# Designing a minibinder against an SH3b domain-containing protein

The target is an SH3b domain-containing protein from Streptomycetaceae.

Target sequence: MTDSITTRDTRDDGTQDTTATEAAVLALAAVSYPVVAQVNVRSGPGTSYAKVGTLAAGSMVTIGCQTPGQTVVGPLGTSNVWDRIGSGRYVSDTYVRTGSDGYVAPRC

Starting minibinder: QSYYEKLMERYERLGGDAEKVAAQAVEEIKKDPQDFDDFFEGLEKHPEKSRDLARALLRRMKNRRRRRELRKLMRRVLGQ

This is the structural model for those sequences.
């Protein structure tokens, strides 16, 4: 007689918790906004930080966090808010159409 | 060295010729608009020494938003 070995069905889903956490982080990063004019990308929240690139009008960016920095008089108004769009990559919020006057991402 | 610092060194070197320096600055800001933001910050920090250059720049700039903000700052820090 061959025994059928049945595995216990109550298993912790710790691996699923890790996957769900990563999915939540990825979902948060999926929100993107258009840049409305060509803009310098800076290594920090101000025009005195090194220019590390440029973005063309219509580029889509994901805002990871936002922080006060140098005031910029940009195409969407005057603001000291800077958007972190990647590691060491900041753009003035005055170039990013978020549809909001306030913060749309966590403070850095 | 910030754009403001470079511009003020040029201004001193050219004997305080605000009109010549402002004409050059307008062309430089057209190429890199955030040079305006460096000047704006420098004017806020050093209003007296920037006064004549800021006035000359205001007369030459075409961007209405930048003109408005520059005039507002000058009223706040220079009483103009």
């Amino acid at each position: 007689m061959t025994d059928s070995i049945t595995t216990r069905d109550t298993r912790d889903d710790g691996t699923q918790d890790t996957t769900a956490t990563e999915a939540a982080v990825l979902a948060l990063a999926a929100v993107s906004y258009p840049v409305v004019a060509q803009v310098n990308v800076r290594s920090g929240p101000g025009t005195s930080y090194a220019k590390v690139g440029t973005l063309a009008a219509g580029s889509m960016v994901t805002i990871g966090c936002q922080t006060p920095g140098q005031t910029v008089v940009g195409p969407l108004g005057t603001s000291n808010v800077w958007d972190r769009i990647g590691s060491g990559r900041y753009v003035s919020d005055t170039y990013v159409r978020t549809g909001s006057d306030g913060y749309v991402a966590p403070r850095c | 060295q910030s754009y403001y610092e470079k511009l003020m060194e040029r201004y001193e070197r050219l004997g305080g010729d605000a009109e010549k320096v402002a004409a050059q600055a307008v062309e430089e800001i057209k190429k890199d608009p955030q040079d305006f933001d460096d000047f704006f910050e420098g004017l806020e920090k050093h209003p007296e020494k920037s006064r004549d250059l800021a006035r000359a720049l205001l007369r030459r700039m075409k961007n209405r938003r930048r003109r408005r903000e520059l005039r507002k700052l000058m009223r706040r820090v220079l009483g103009q």

All structures and outcomes here are computed, and none has been checked by experiment.

## 1. Gln34 to Thr

Gln34, in the binder's third helix, hydrogen-bonds to target Asn40 and Arg42 and rests against Thr47. Is a Thr variant predicted to bind better, worse or equally well?

Far worse. No reliable bound arrangement emerges. Thr is probably too short to replace an amide that reaches two partners.

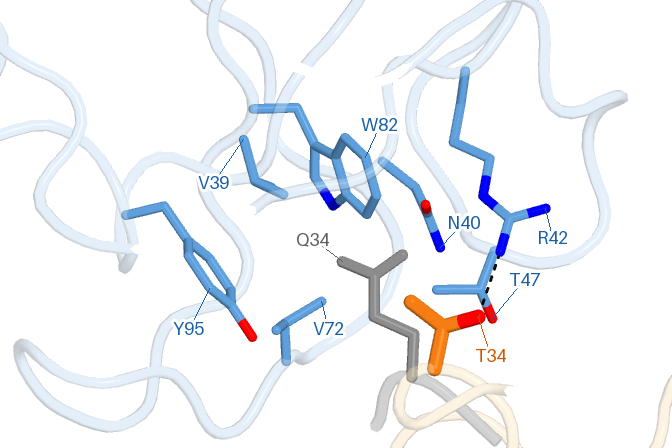
Gln34 to Thr near target Asn40, Arg42 and Thr47, with the old side chain gray, the new one orange and target residues blue. Throughout, dashed lines are the polar contacts of just the one model drawn; some don't hold up in repeat predictions, and the text doesn't count them.

## 2. Glu41 to Gln and Glu69 to Gly

Binder Glu41, in the third helix, lies against target Gln70, while binder Glu69, in the fifth, meets target Val73. Could Gln and Gly tighten the hold?

No, the predicted hold is looser. The placement becomes uncertain. Gly removes a contacting side chain and may loosen the helix, but either substitution could be responsible.

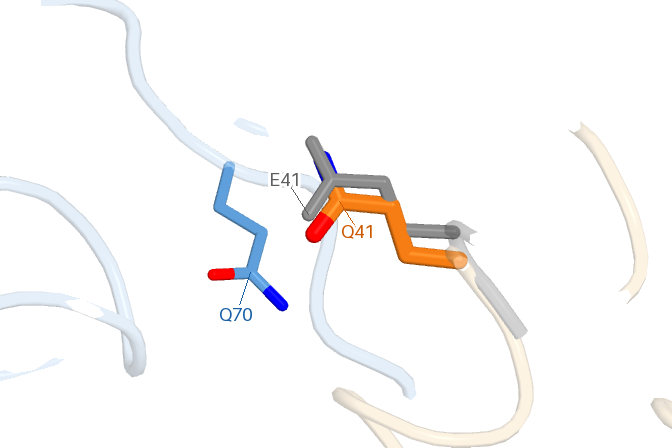
Glu41 to Gln beside target Gln70.

## 3. Lys30 to Thr and Arg65 to Gly

Lys30, in the binder's second helix, has no lasting target contact. Arg65, in its fifth, leans on target Val73 and Gly77 and hydrogen-bonds to the backbone of Gly74 and Pro75. Would Thr and Gly strengthen the grip?

No, the modelled grip is much weaker. No dependable complex appears. Losing Arg65's contacts is the likelier cause, though the pair cannot establish that.

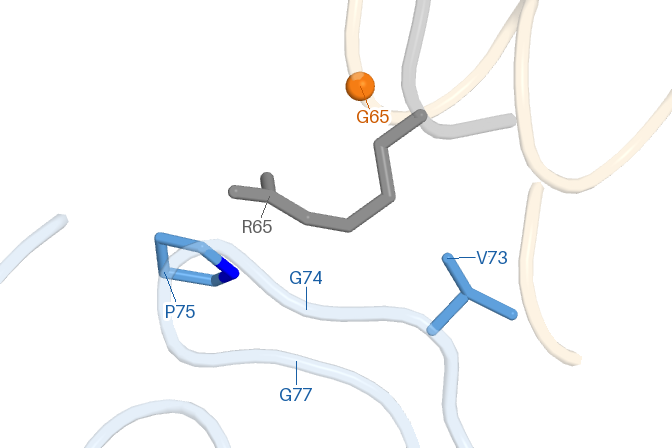
Arg65 to Gly beside target Val73, Gly74, Pro75 and Gly77.

## 4. Arg65 to His and Glu69 to Lys

Both binder residues touch target Val73, and Arg65 also bonds to the neighbouring backbone. Would you expect this pair to destabilise the complex?

Yes, it is predicted to be greatly destabilised. The binder finds no convincing position. His lacks Arg's reach and Lys reverses a charge, and either might matter.

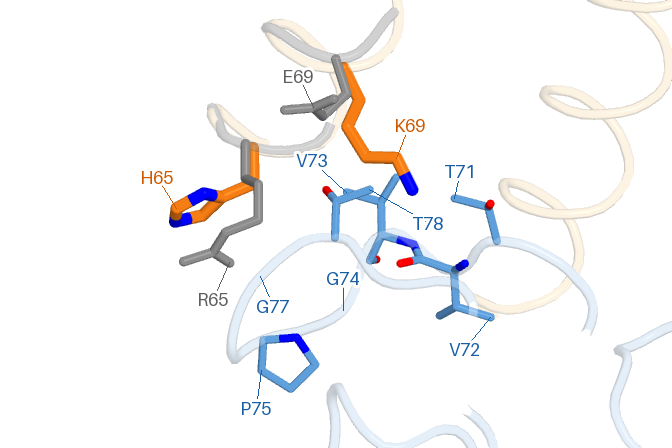
Arg65 to His and Glu69 to Lys, overlaid on the baseline pose near target Val73, Gly74, Pro75 and Thr78.

## 5. Gln34 to Ile

Binder Gln34 bridges target Asn40 and Arg42. Does Ile make a better, worse or equivalent binder?

A far worse one, by prediction. Its docking is unresolved. Ile cannot form side-chain hydrogen bonds and, like Thr, branches near the backbone, suggesting that this site needs a long polar residue.

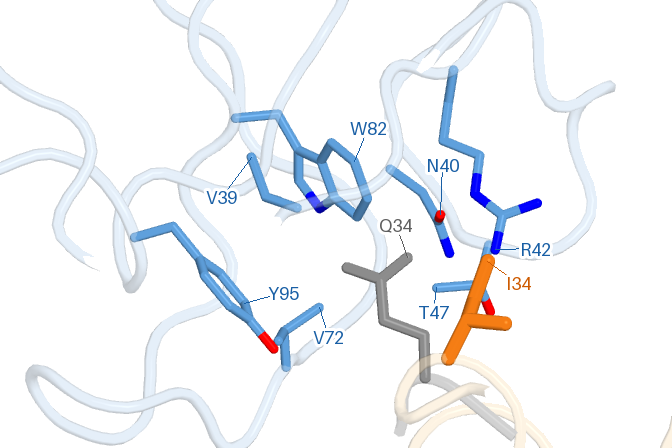
Gln34 to Ile, overlaid on the baseline pose near target Asn40, Arg42 and Thr47.

## 6. Phe36 to Lys

Phe36, in the binder's third helix, sits against target Val73. Could Lys give a tighter hold?

No, the computed hold is far looser. No trustworthy pose results. A flexible, charged chain probably covers the nonpolar valine less well than an aromatic ring does.

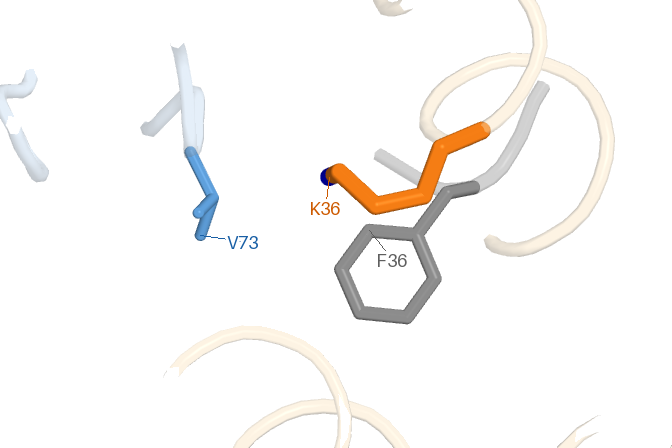
Phe36 to Lys beside target Val73.

## 7. Glu69 to Lys

Binder Glu69 rests on target Val73. Would Lys alone strengthen the grip?

No, it is predicted to weaken it sharply. The bound position is uncertain, so this substitution is damaging even with Arg65 intact. Touching valine does not explain a preference for Glu, but its charge may offset the binder's many nearby arginines.

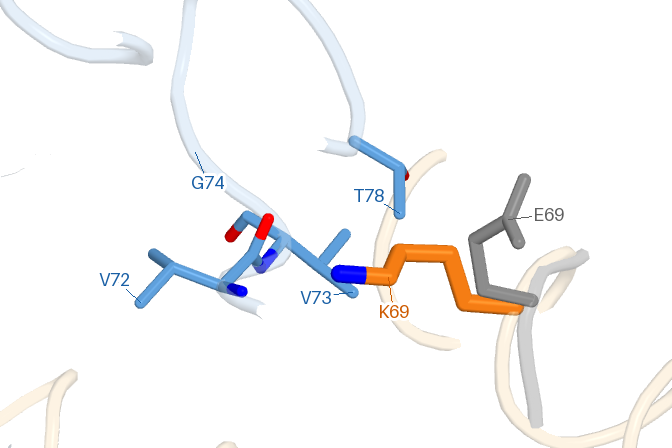
Glu69 to Lys, overlaid on the baseline pose near target Val73 and Thr78.

## 8. Glu41 to Asp

Binder Glu41 contacts target Gln70. Would you expect the shorter Asp to destabilise the complex?

Yes, the modelled complex is less stable. No clear pose remains, although the charge is preserved. Asp's poorer fit in helices may contribute.

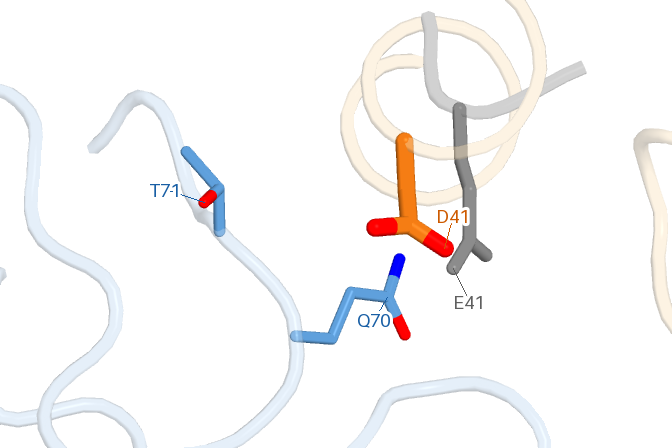
Glu41 to Asp near target Gln70 and Thr71.

## 9. Asp32 to Tyr and Phe36 to Glu

Asp32, in a binder loop, hydrogen-bonds to target Asn40, and binder Phe36 covers target Val73. Is this variant better, worse or equivalent?

Its predicted binding is far worse. It has no credible placement. Tyr may crowd a polar contact and Glu puts charge against valine, but their effects cannot be separated.

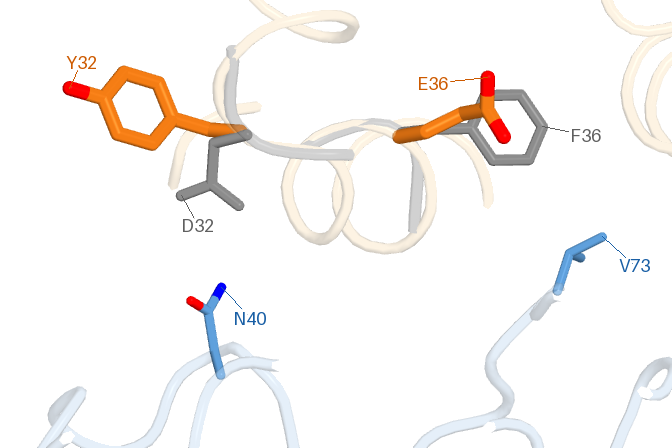
Asp32 to Tyr and Phe36 to Glu, overlaid on the baseline pose near target Asn40 and Val73.

## 10. Pro33 to Tyr

Pro33, at the start of the binder's third helix, grazes target Tyr95. Could an aromatic ring here tighten the hold?

No, the predicted hold is much looser. The complex is poorly defined. So light a contact explains little; proline may instead set the backbone shape that positions binder Asp32 and Gln34.

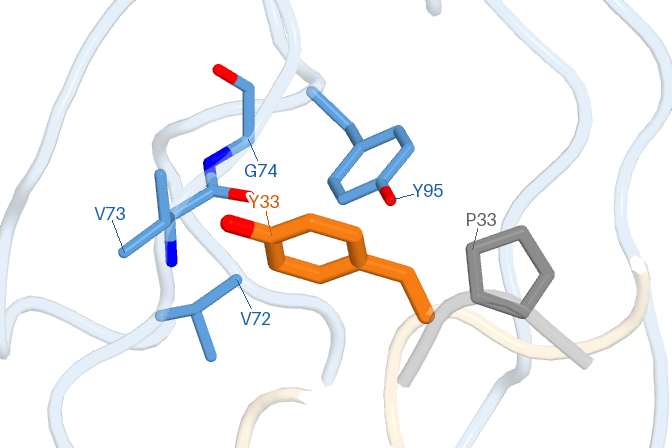
Pro33 to Tyr, overlaid on the baseline pose near target Val72, Val73 and Tyr95.

## 11. Arg66 to Met

Arg66, in the binder's fifth helix, brushes target Val73 and Tyr95. Would Met strengthen the grip?

Yes, the modelled grip is far stronger, and this variant becomes the baseline. Met66 only skims target Val73, so new contacts do not explain the gain. An uncharged side chain may suit that nonpolar neighbour or ease repulsion within the arginine-rich helix.

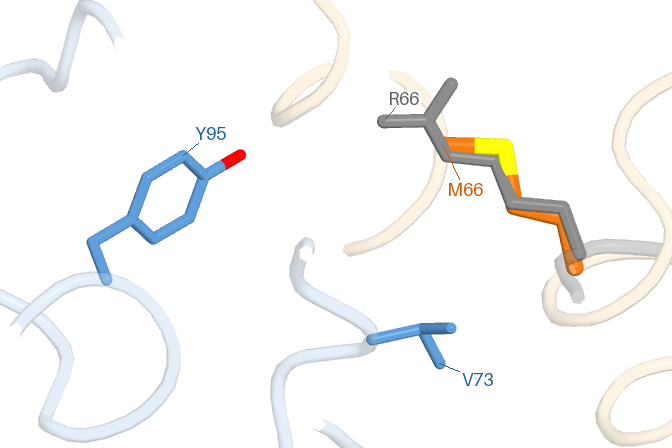
Arg66 to Met near target Val73 and Tyr95.

## 12. Glu41 to His

In the Met66 baseline, binder Glu41 still lies against target Gln70. Would you expect His to destabilise the complex?

Yes, predicted stability falls. His keeps the contact with Gln70, so the contacts leave the loss unexplained. Its bulk or its modest helix preference may be unfavorable.

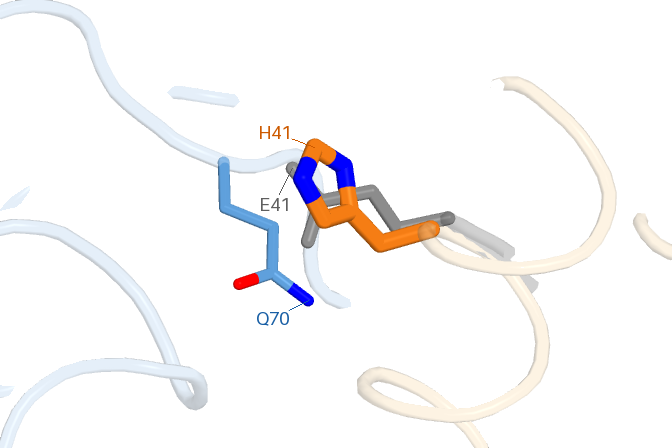
Glu41 to His beside target Gln70.

## 13. Gly16 to Lys and Phe40 to Arg

Neither Gly16, in a binder loop, nor Phe40, in its third helix, consistently touches the target. Do Lys and Arg make a better, worse or equivalent binder?

A better one, by prediction, and both enter the baseline. Binder Arg40 hydrogen-bonds to the backbone of target Thr71, Lys16 has no regular contact, and binder Glu41 no longer presses against target Gln70. The new bond plausibly helps, but neither substitution is tested alone.

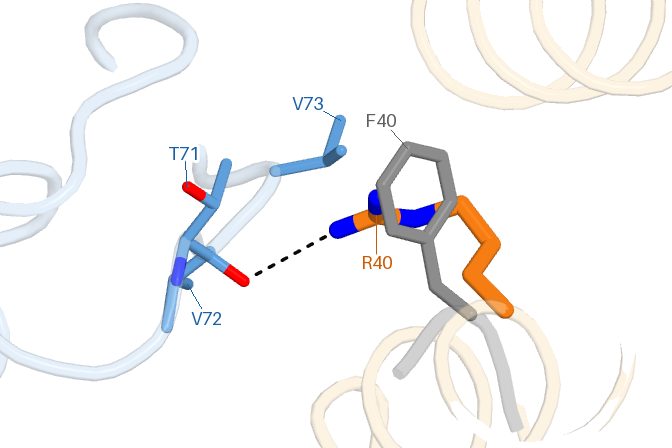
Phe40 to Arg near target Thr71, Val72 and Val73.

## 14. Asp32 to Gln and Arg40 to Ala

Binder Asp32 hydrogen-bonds to target Asn40, and binder Arg40 to the backbone of target Thr71. Could Gln and Ala tighten the hold?

No, the computed hold is far looser. No reliable pose survives. Ala cannot make Arg's bond, while Gln changes both length and charge, so either could account for the loss.

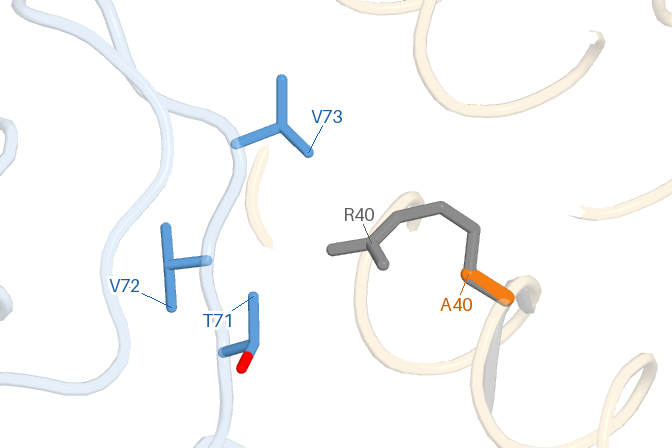
Arg40 to Ala, overlaid on the baseline pose near target Thr71, Val72 and Val73.

## 15. Glu69 to Leu

In the current baseline, binder Glu69 touches target Val73 and Thr78 and hydrogen-bonds to Thr78. Would Leu strengthen the grip?

No, the predicted grip weakens greatly. The docking becomes doubtful. Leu, like Lys and Gly, has no side-chain hydrogen-bond acceptor or negative charge, suggesting that the carboxylate matters beyond simple packing.

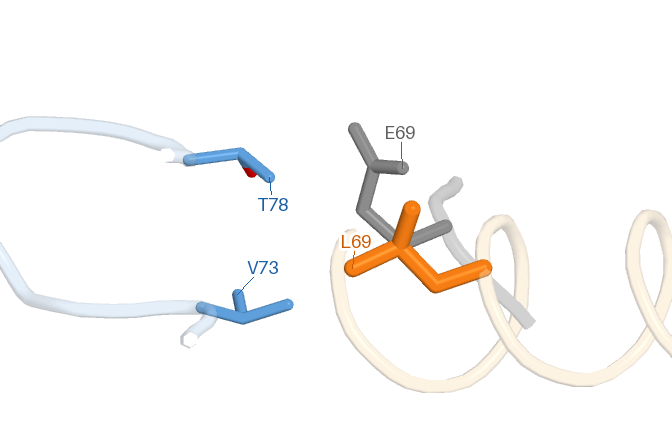
Glu69 to Leu near target Val73 and Thr78.

## 16. Glu41 to Arg

Binder Glu41 now only grazes target Gln70. Would you expect Arg to destabilise the complex?

Yes, the modelled complex is much less stable. Its arrangement is uncertain. The faint original contact cannot explain this, but a large cation next to binder Arg40 may bring crowding or repulsion.

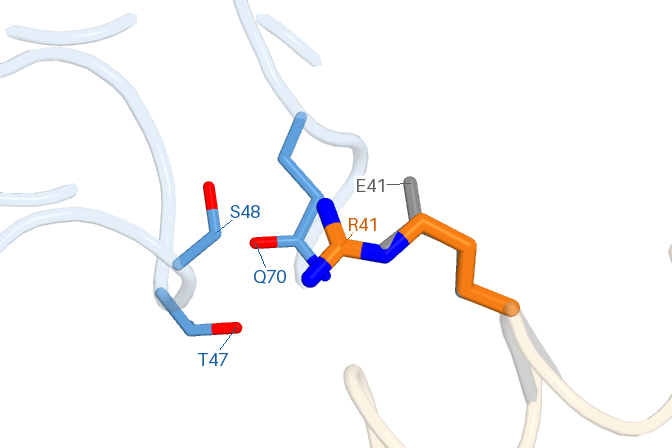
Glu41 to Arg, overlaid on the baseline pose near target Thr47, Ser48 and Gln70.

## 17. Phe36 to Asp

Binder Phe36 still covers target Val73. Is Asp better, worse or equivalent?

Far worse in predicted binding. No convincing complex emerges. Variants with either charge here all fare badly, which points to a need for nonpolar packing.

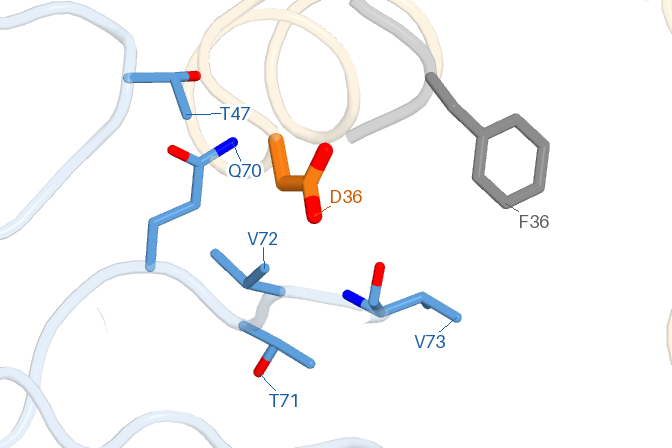
Phe36 to Asp, overlaid on the baseline pose near target Thr71, Val72 and Val73.

## 18. Arg65 to Ile

Binder Arg65 lies along target Val73 and Gly77, bonding to the backbone of Gly74 and Pro75. Could Ile tighten the hold?

No, the predicted hold is much looser. Ile merely brushes Val73, and the backbone bonds vanish. Binder Phe36 also loses its packing on target Val73, and binder Glu69 its contacts with target Thr78. Arg's reach and hydrogen-bond donors, which Gly and His cannot match either, seem to secure this whole patch.

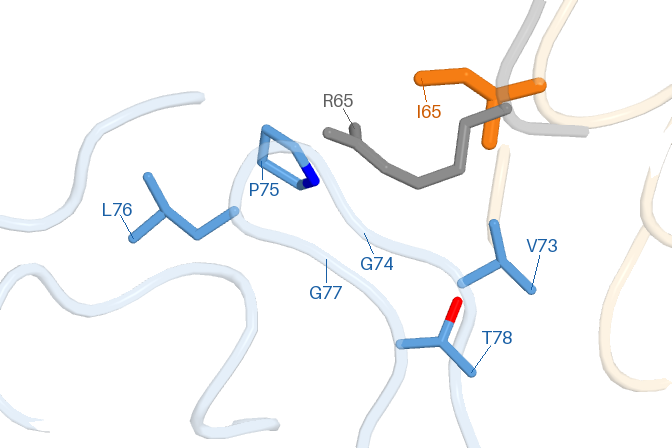
Arg65 to Ile beside target Val73 through Thr78.

## 19. Glu41 to Ala

Binder Glu41 makes only glancing contact with target Gln70. Would Ala strengthen the grip?

Yes, the modelled grip is stronger, and Ala joins the baseline. It touches Gln70 just as lightly, so the contacts do not explain the gain. Ala is both small and helix-favoring, a combination that Gln, Asp, His and Arg lack.

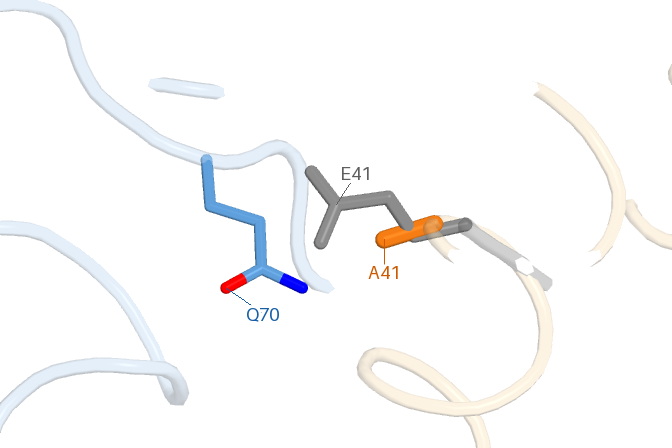
Glu41 to Ala beside target Gln70.

## What this target wants from a binder

The best design carries Gly16 to Lys, Phe40 to Arg, Glu41 to Ala and Arg66 to Met. Its interface is confidently modelled, and its predicted binding is far better than the starting design's.

Final sequence: QSYYEKLMERYERLGKDAEKVAAQAVEEIKKDPQDFDDFRAGLEKHPEKSRDLARALLRRMKNRRMRRELRKLMRRVLGQ

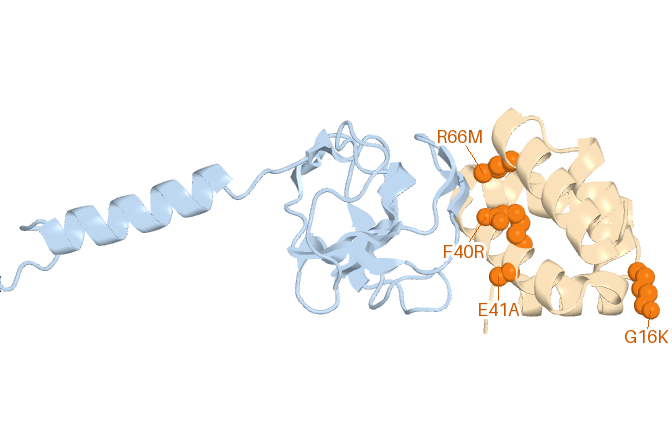
The final complex, with the target pale blue, the binder pale orange and side chains that differ from the start as orange spheres.

The predictions favor surrounding target Val73 with binder Phe36, Arg65 and Glu69. Position 36 suits a nonpolar ring, position 65 a long donor reaching the target backbone at Gly74 and Pro75, and position 69 an acid bonding to target Thr78.

They also favor binder Gln34, whose amide links target Asn40 and Arg42, with Pro33 kept beside it. Binder Asp32 bonds to target Asn40 and forms a salt bridge with Lys51 in the final model, while binder Arg40 reaches the backbone of target Thr71, though neither is tested alone. Binder Asp37, never substituted, contacts target Gln70, Val72 and Val73.

The gains from single substitutions come at lightly touching binder positions, with Met at 66 and Ala at 41. The predictions disfavor short branched residues at 34, charge at 36, bulk at 41, and replacing Arg65 or Glu69 with hydrophobic side chains.